Side-chain changes in a minibinder against a bacterial aldehyde-activating protein

The target is a bacterial aldehyde-activating protein, of which the sequence used here may represent a single domain.

Target sequence: MQRTASCGCRRLRLTLSGEPRRVYLCACSECRRATGSVFAHRAIFPESAIVATRGESSVWRRRSDAGRWIEQVFCPGCGGLVFMRAQAMPGAISVSVGSFADPGFPPPAAIHNQSHQPDWYCLADNVAKN

The binder is a helical minibinder of 74 residues.

Starting design: QEPITGADRAELRRKLAEARRIREGADENDHDLVFMIDFLIELLKRGLIPGNEYYTKTSVAFARRIYNGVVAPQ

This is the structural model for those sequences.
């Protein structure tokens, strides 16, 4: 099964084969700032699952709070963040789940840093709190 | 895709034991490391579920690569 993630203008596109190895949310401040949302919503794939990458991209290389490098890959035209790589996860990419624009995408297994979750929303009971 | 072997499962068991040991000693404030080790433990456990035909040689290779990042980071 193949899925394509894209930026808002759809120029930057990433096509993946197979299922995500983990779908997760993270509510920490770093993830909120990095994605511009109240949590990051990501799907982890092996790099070997990449079938094709199309369109120009820009890379923002930054450090996590723990000091490890992170590379965020986004469309230079529209700014859409499509995926990231991290020193902490060699051989893997984390894809912005929203970039698939697929309401049927596999749900998150867990939310990380749940204590940072604001009170105005809740998650389904089957989402583990870490 | 190739099914995993008894030797693969033995490797997964050894790596799972080591990953759990590293997790026990991890600095809980190092959120990157904690996340990575917890993800690795999950990947290794999946390969030990009886009858999990979706876990293949490619899955083992991926888990091994994540494991090597935990054991010998740099």
């Amino acid at each position: 099964m193949q899925r394509t993630a894209s930026c808002g203008c759809r120029r930057l596109r990433l096509t993946l084969s197979g299922e995500p190895r983990r779908v997760y949310l993270c509510a920490c401040s770093e993830c909120r700032r990095a994605t511009g949302s109240v949590f990051a919503h990501r799907a982890i794939f092996p790099e070997s699952a990449i079938v094709a990458t199309r369109g120009e991209s820009s890379v923002w290389r930054r450090r996590s709070d723990a000091g490890r490098w992170i590379e965020q890959v986004f469309c230079p035209g529209c700014g859409g963040l499509v995926f990231m790589r991290a020193q902490a996860m060699p051989g893997a990419i984390s894809v912005s789940v929203g970039s698939f624009a697929d309401p049927g995408f596999p749900p998150p297994a867990a939310i990380h840093n749940q204590s940072h979750q604001p009170d105005w929303y809740c998650l389904a009971d089957n989402v583990a709190k870490n | 895709q190739e099914p995993i072997t008894g030797a693969d499962r033995a490797e997964l068991r050894r790596k799972l034991a080591e990953a759990r040991r590293i997790r026990e000693g991890a600095d809980e404030n190092d959120h990157d490391l904690v996340f990575m080790i917890d993800f690795l433990i999950e990947l290794l456990k999946r390969g030990l579920i009886p009858g999990n035909e979706y876990y293949t040689k490619t899955s083992v290779a991926f888990a091994r690569r994540i494991y090597n990042g935990v054991v010998a980071p740099q």

The site on the target includes the strand residues R21, R22, Y24, I44, P46, S64, R68, A92 and H112, together with a loop running from Q87 to G91. The binder faces it mainly through helices 2 and 3. All structures and binding effects described here are predicted by computation, not measured in a laboratory. Each round makes one change to the current lead, which at the outset is the starting design.

Round 1. When introduced into helix 2 of the binder, L to Y at position 33 has essentially no effect on predicted binding. The leucine only grazes target R68, and the tyrosine does the same, while binder I66 loses its contact with target M89. The position appears too peripheral for the larger ring to add anything, and L33 stays.

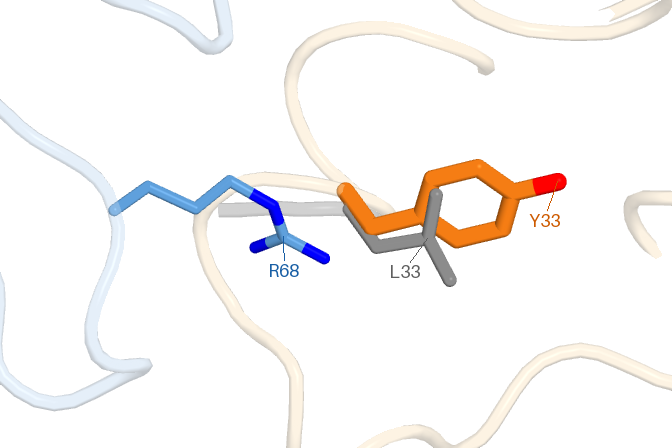
L to Y at binder position 33 beside target R68, with the old side chain in gray, the new one in orange and the target in blue. Only one of the repeated predictions is pictured each time, with dashes for its possible hydrogen bonds; the description keeps to bonds found in a majority of the models.

Round 2. The variant with D to E at position 30, in a binder loop, shows about the same modelled binding as the current lead. Both acids form a salt bridge with target R68, which suggests that this pairing tolerates an extra methylene group. Small gains in packing at binder D32 and L33 accompany losses at I66. D30 is retained.

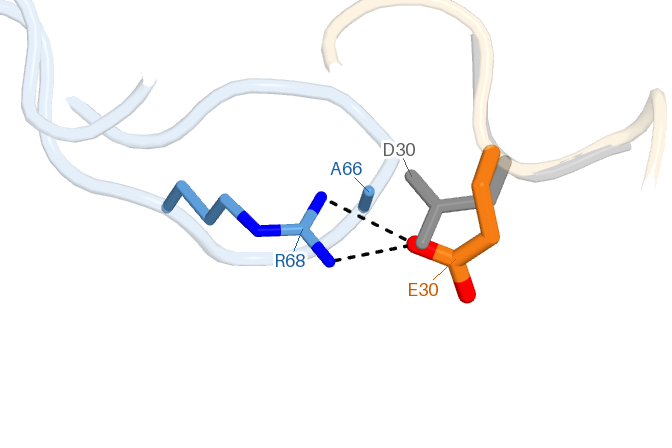
D to E at binder position 30, with target A66 and R68.

Round 3. Relative to the current lead, a design with F to Q at position 35 is predicted to bind worse. From helix 2, the phenylalanine rests against target Y24, I44, M89 and H112. The glutamine cannot be placed reliably, so its contacts are unknown, but a flexible amide is plausibly a poor substitute for a ring among these largely nonpolar neighbours. F35 stays.

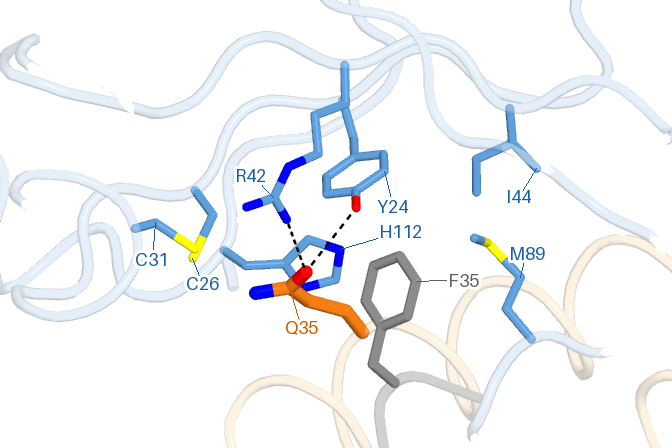
F to Q at binder position 35, with target residues including Y24, I44, M89 and H112.

Round 4. Introducing R to K at position 65, in helix 3, leaves computed binding much as it is. The arginine lies against target G91, whereas the shorter lysine only brushes P90 and G91. The positive charge is preserved, and the closer contact seems to contribute little. The change is not carried forward.

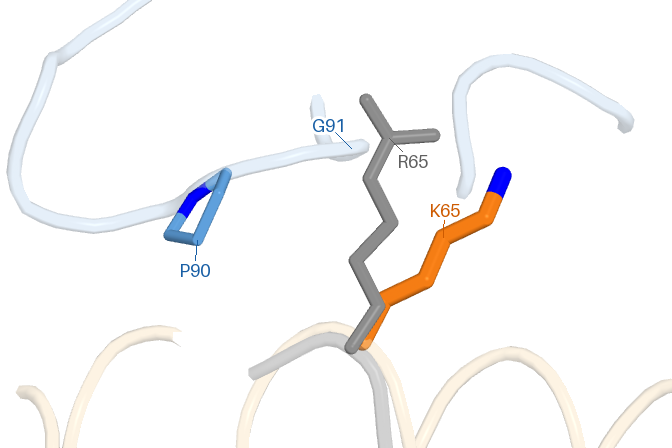
R to K at binder position 65, with target P90 and G91.

Round 5. The variant with F to Y at position 62 shows greatly reduced predicted binding. In the current lead, this helix 3 ring sits against target R21, P46 and A92. The modelling gives no dependable position for the tyrosine. Its only addition is a hydroxyl, so a reasonable inference is that this patch lacks the room or the polar partner that the group needs. F62 is retained.

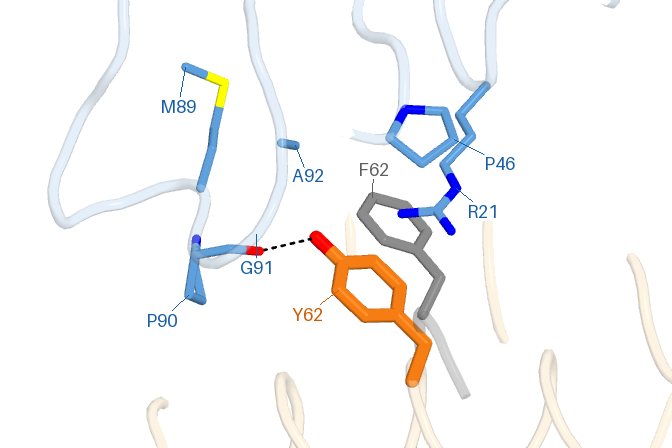
F to Y at binder position 62, with target residues including R21, P46 and A92.

Round 6. Compared with the current lead, a design with E to D at position 42 is expected to bind about equally well. The glutamate, on helix 2, makes only marginal contact with target R22, while the aspartate forms a salt bridge with it. The contacts do not explain why this pairing brings no benefit, and E42 stays.

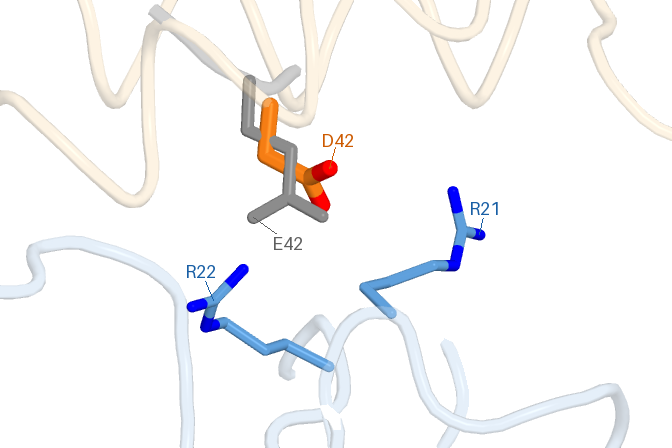
E to D at binder position 42, with target R21 and R22.

Round 7. When introduced into the binder, F to Y at position 35 severely impairs modelled binding. The tyrosine has no reliable placement, in contrast to the phenylalanine seated among target Y24, I44, M89 and H112. Aromatic character alone is evidently insufficient. Together with the glutamine result, this suggests that the pocket disfavors a polar end on the side chain. The change is dropped.

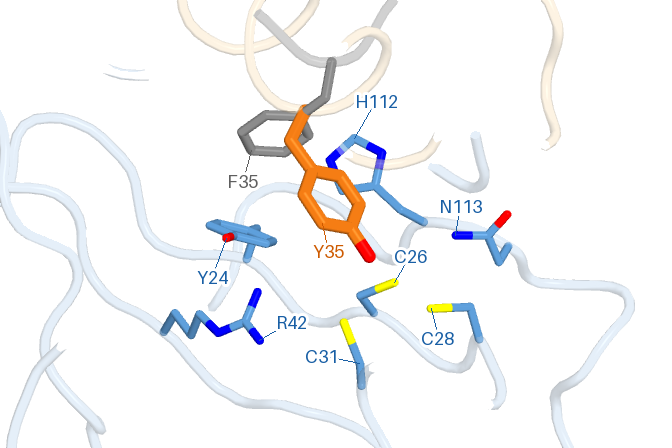
F to Y at binder position 35, with target residues including Y24, R42 and H112.

Round 8. The variant with L to E at position 43 shows greatly improved predicted binding. The leucine, on helix 2, scarcely reaches target R21, whereas the glutamate forms a salt bridge with it. Binder R46 also gains packing against R21, and binder F62 against target G91. An acid probably suits this basic edge of the site because it offsets the positive charge gathered there. The variant becomes the current lead.

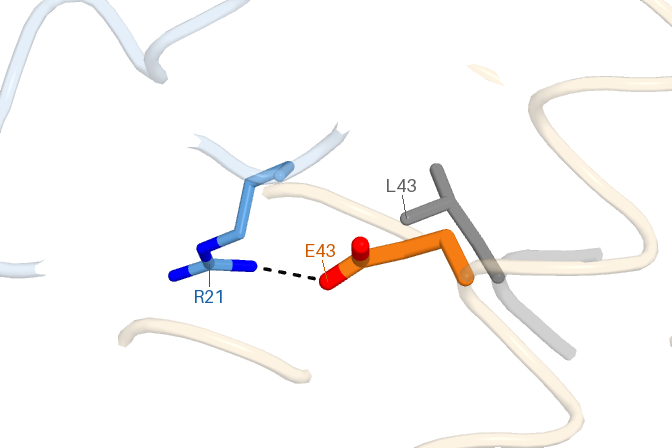
L to E at binder position 43, with target R21.

Round 9. Relative to the current lead, now carrying E43, a design with F to N at position 39 is predicted to bind far worse. The helix 2 phenylalanine spans target R21, R22, I44 and M89, while the asparagine offers only a hydrogen bond to R22. Binder M36 and I66 also lose contact with target M89. A new hydrogen bond from binder H31 to target N113 apparently cannot make up for the missing nonpolar surface. F39 stays.

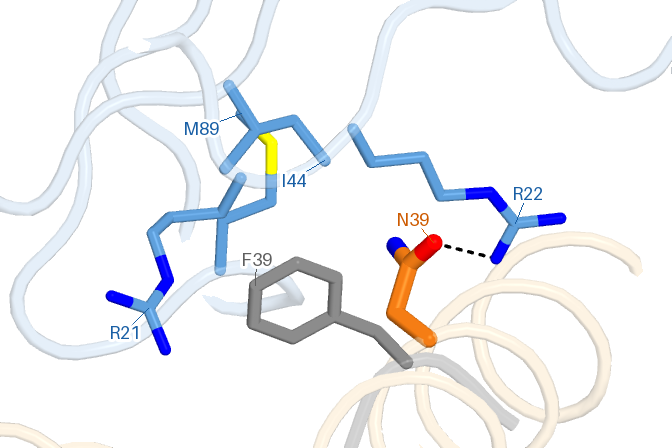
F to N at binder position 39, with target R21, R22, I44 and M89.

Round 10. Introducing F to I at position 39 sharply weakens computed binding. The isoleucine keeps only the contact with target I44, and binder I66 comes away from target M89 and P90. Since a polar and an aliphatic replacement both fare badly, the position probably depends on the reach and broad face of the ring. F39 is again retained.

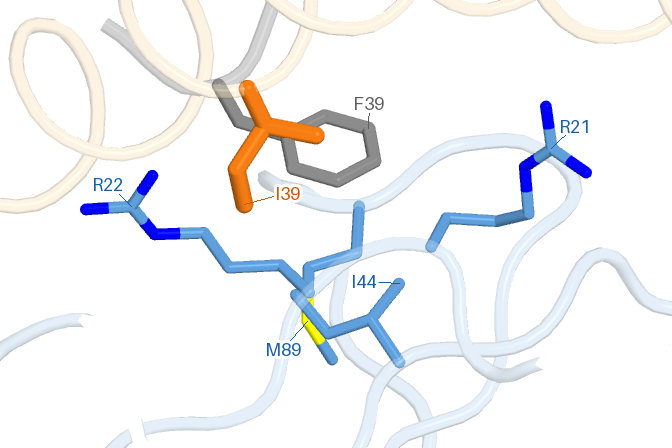
F to I at binder position 39, with target R21, R22, I44 and M89.

Round 11. The variant with F to L at position 62 shows much weaker modelled binding. Of the ring's target partners, R21, P46, G91 and A92, the leucine keeps only G91. Binder M36, F39 and I66 all lose contact with target M89, although binder H31 and D32 make new contacts elsewhere. The smaller side chain seems to underfill the patch and loosen the surrounding packing. The current lead is unchanged.

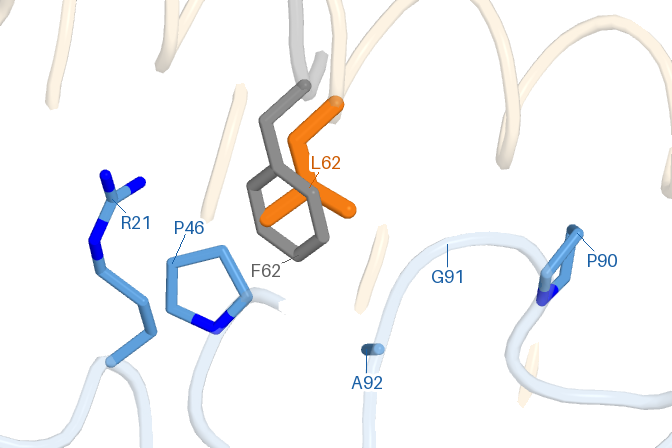
F to L at binder position 62, with target R21, P46, P90, G91 and A92.

Round 12. Against the current lead, a design with R to K at position 46 is expected to bind about the same. Both side chains reach from helix 2 to donate a hydrogen bond to the backbone of target R21. The lysine gives up the packing against that residue and sits near its positive charge, at little apparent cost. The shared backbone bond may be what matters here. Binder R46 stays.

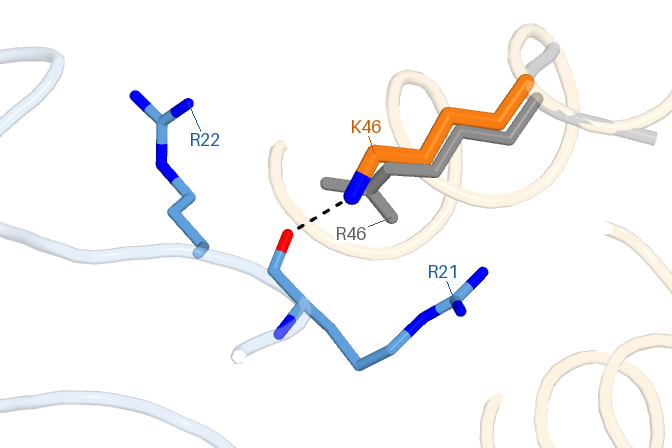
R to K at binder position 46, with target R21 and R22.

Round 13. When introduced into helix 2, D to K at position 32 strongly impairs predicted binding. The aspartate forms a hydrogen bond with target S64 and a salt bridge with R68, and it lies against A88. The lysine instead pairs with target E30, close to the like charge of target R42, and binder F35 loses contact with target M89. Reversing the charge appears to remove a polar anchor that the new pairing cannot replace. D32 is retained.

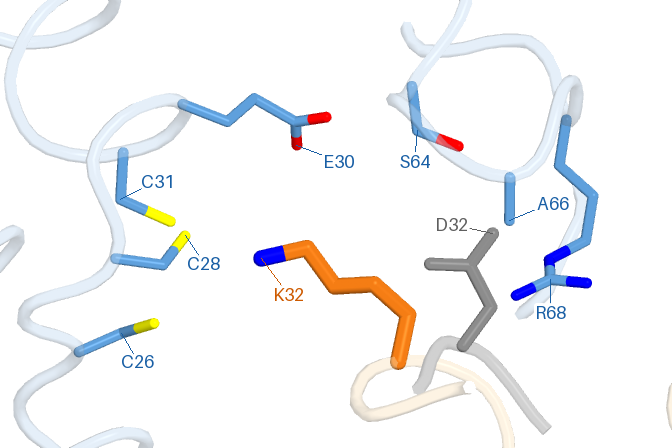
D to K at binder position 32, with target residues including E30, S64 and R68.

Round 14. The variant with M to S at position 36 shows improved computed binding. The methionine, on helix 2, rests on target A88 and M89. The serine still touches A88 and adds a hydrogen bond to its backbone. Binder V70 also gains contact with A88, while binder I66 loses target M89. A small donor plausibly suits the exposed backbone of this loop better than a long nonpolar chain does. S36 joins E43 in the current lead.

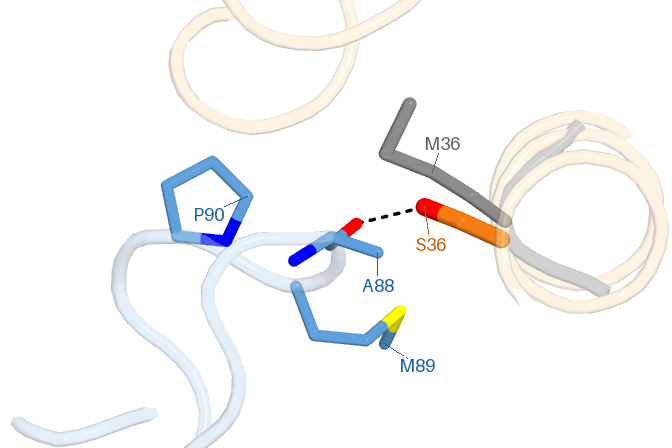
M to S at binder position 36, with target A88, M89 and P90.

Round 15. Relative to this updated lead, a design with E to D at position 42 is predicted to bind about the same. As in round 6, the aspartate turns a glancing contact with target R22 into a salt bridge. One possible reading is that the attraction only just repays the cost of drawing both charges away from water. E42 stays.

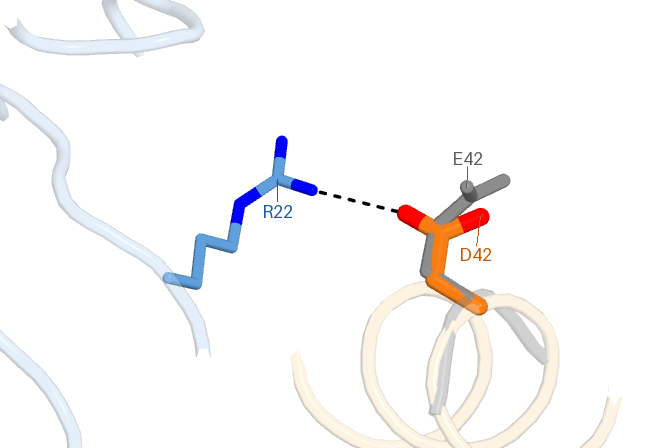
E to D at binder position 42, with target R22.

Round 16. Introducing E to W at position 43 impairs modelled binding. The tryptophan lies against target R21 but cannot form the glutamate's salt bridge, and binder R46 loses its packing against the same arginine. Both leucine and tryptophan trail glutamate here, which points to charge pairing as more useful than nonpolar bulk. E43 is retained.

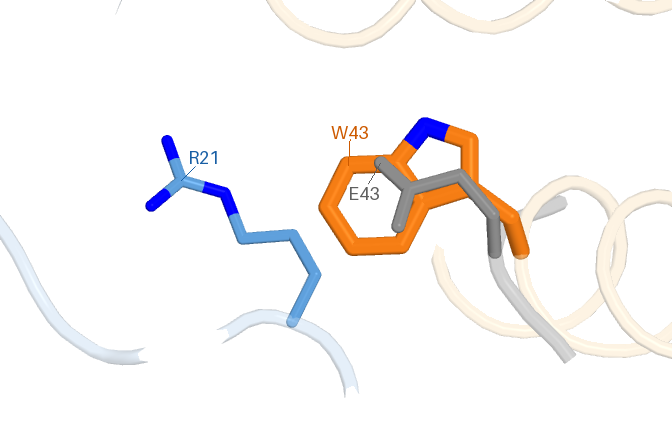
E to W at binder position 43, with target R21.

Round 17. The variant with F to Y at position 62, this time alongside E43 and S36, shows greatly reduced predicted binding. The tyrosine keeps contact with target P46 and A92 but loses R21 and G91. Binder R46 also stops packing against R21 while lying near its like charge. The result agrees with round 5 and suggests that the hydroxyl disturbs a closely fitted patch. F62 stays.

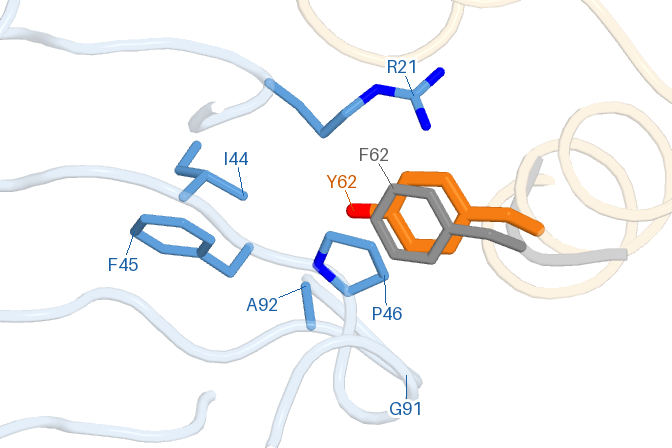
F to Y at binder position 62, with target residues including R21, P46, G91 and A92.

Round 18. Compared with the current lead, a design with G to F at position 69 is expected to bind better. The glycine, on helix 3, makes only faint contact with target P90, whereas the phenylalanine reaches R68, A88 and P90. Binder D32, S36 and R65 each give up some packing. The ring probably fills vacant space beside the target loop, and replacing glycine may also steady the helix. F69 is carried forward.

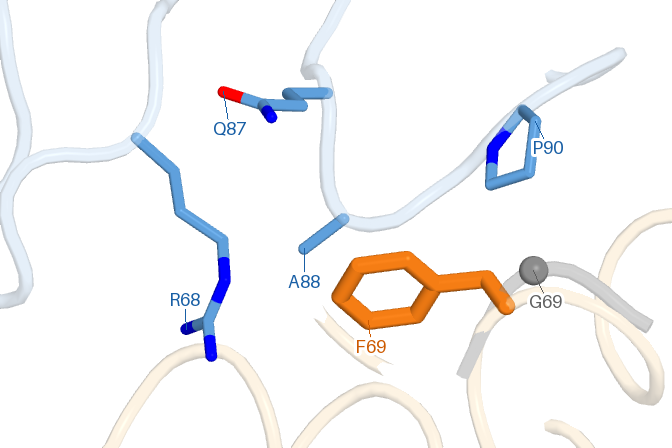
G to F at binder position 69, with target R68, Q87, A88 and P90.

Round 19. When introduced into the binder, D to P at position 32 weakens predicted binding. The proline only skims target R68 and A88, and it forms neither the hydrogen bond to S64 nor the salt bridge to R68. A new salt bridge between binder R65 and target E47 does not make up the difference. As with lysine, loss of the carboxylate is the likely cause, and D32 stays.

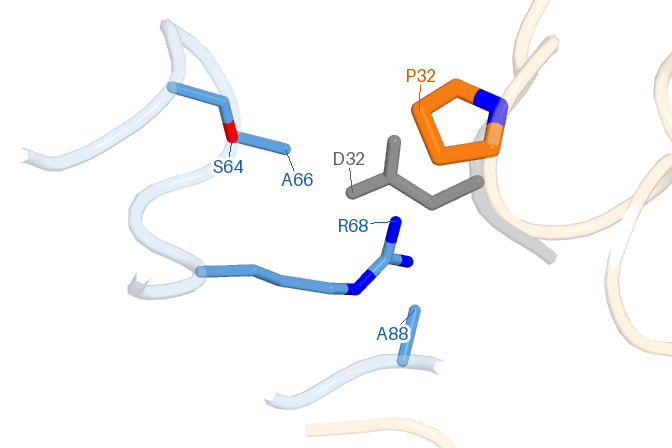
D to P at binder position 32, with target S64, A66, R68 and A88.

The best design overall is the lead from round 18, which carries L to E at position 43, M to S at position 36 and G to F at position 69. It is predicted to bind far better than the starting design, and its interface is modelled with confidence.

Final design: QEPITGADRAELRRKLAEARRIREGADENDHDLVFSIDFLIEELKRGLIPGNEYYTKTSVAFARRIYNFVVAPQ

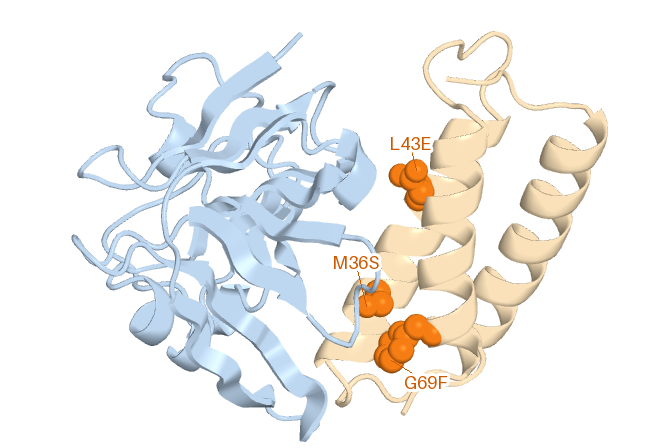
The whole final complex, with the target in pale blue, the binder in pale orange and the side chains that differ from the start as orange spheres.

Against this target, the predictions favor a core of phenylalanines flanked by well-placed acids. Binder F35 sits among target Y24, I44, M89 and H112, binder F39 spans R21, R22, I44 and M89, and binder F62 covers P46, G91 and A92. A further ring at binder position 69 extends the packing over target R68, A88 and P90. The preferred polar residues on the binder are an aspartate at 32 for target S64 and R68, a glutamate at 43 for target R21, and a small hydrogen-bond donor at 36 for the backbone of target A88.

The predictions disfavor smaller or more polar replacements for the rings at binder positions 35, 39 and 62, including even tyrosine at 35 and 62, and they disfavor removing the acid at 32 or 43. Binder positions 30, 33, 42, 46 and 65 tolerate the mostly conservative changes tried. An added salt bridge does not always help, since one to target R21 accompanies a large predicted gain while one to neighbouring R22 makes no clear difference.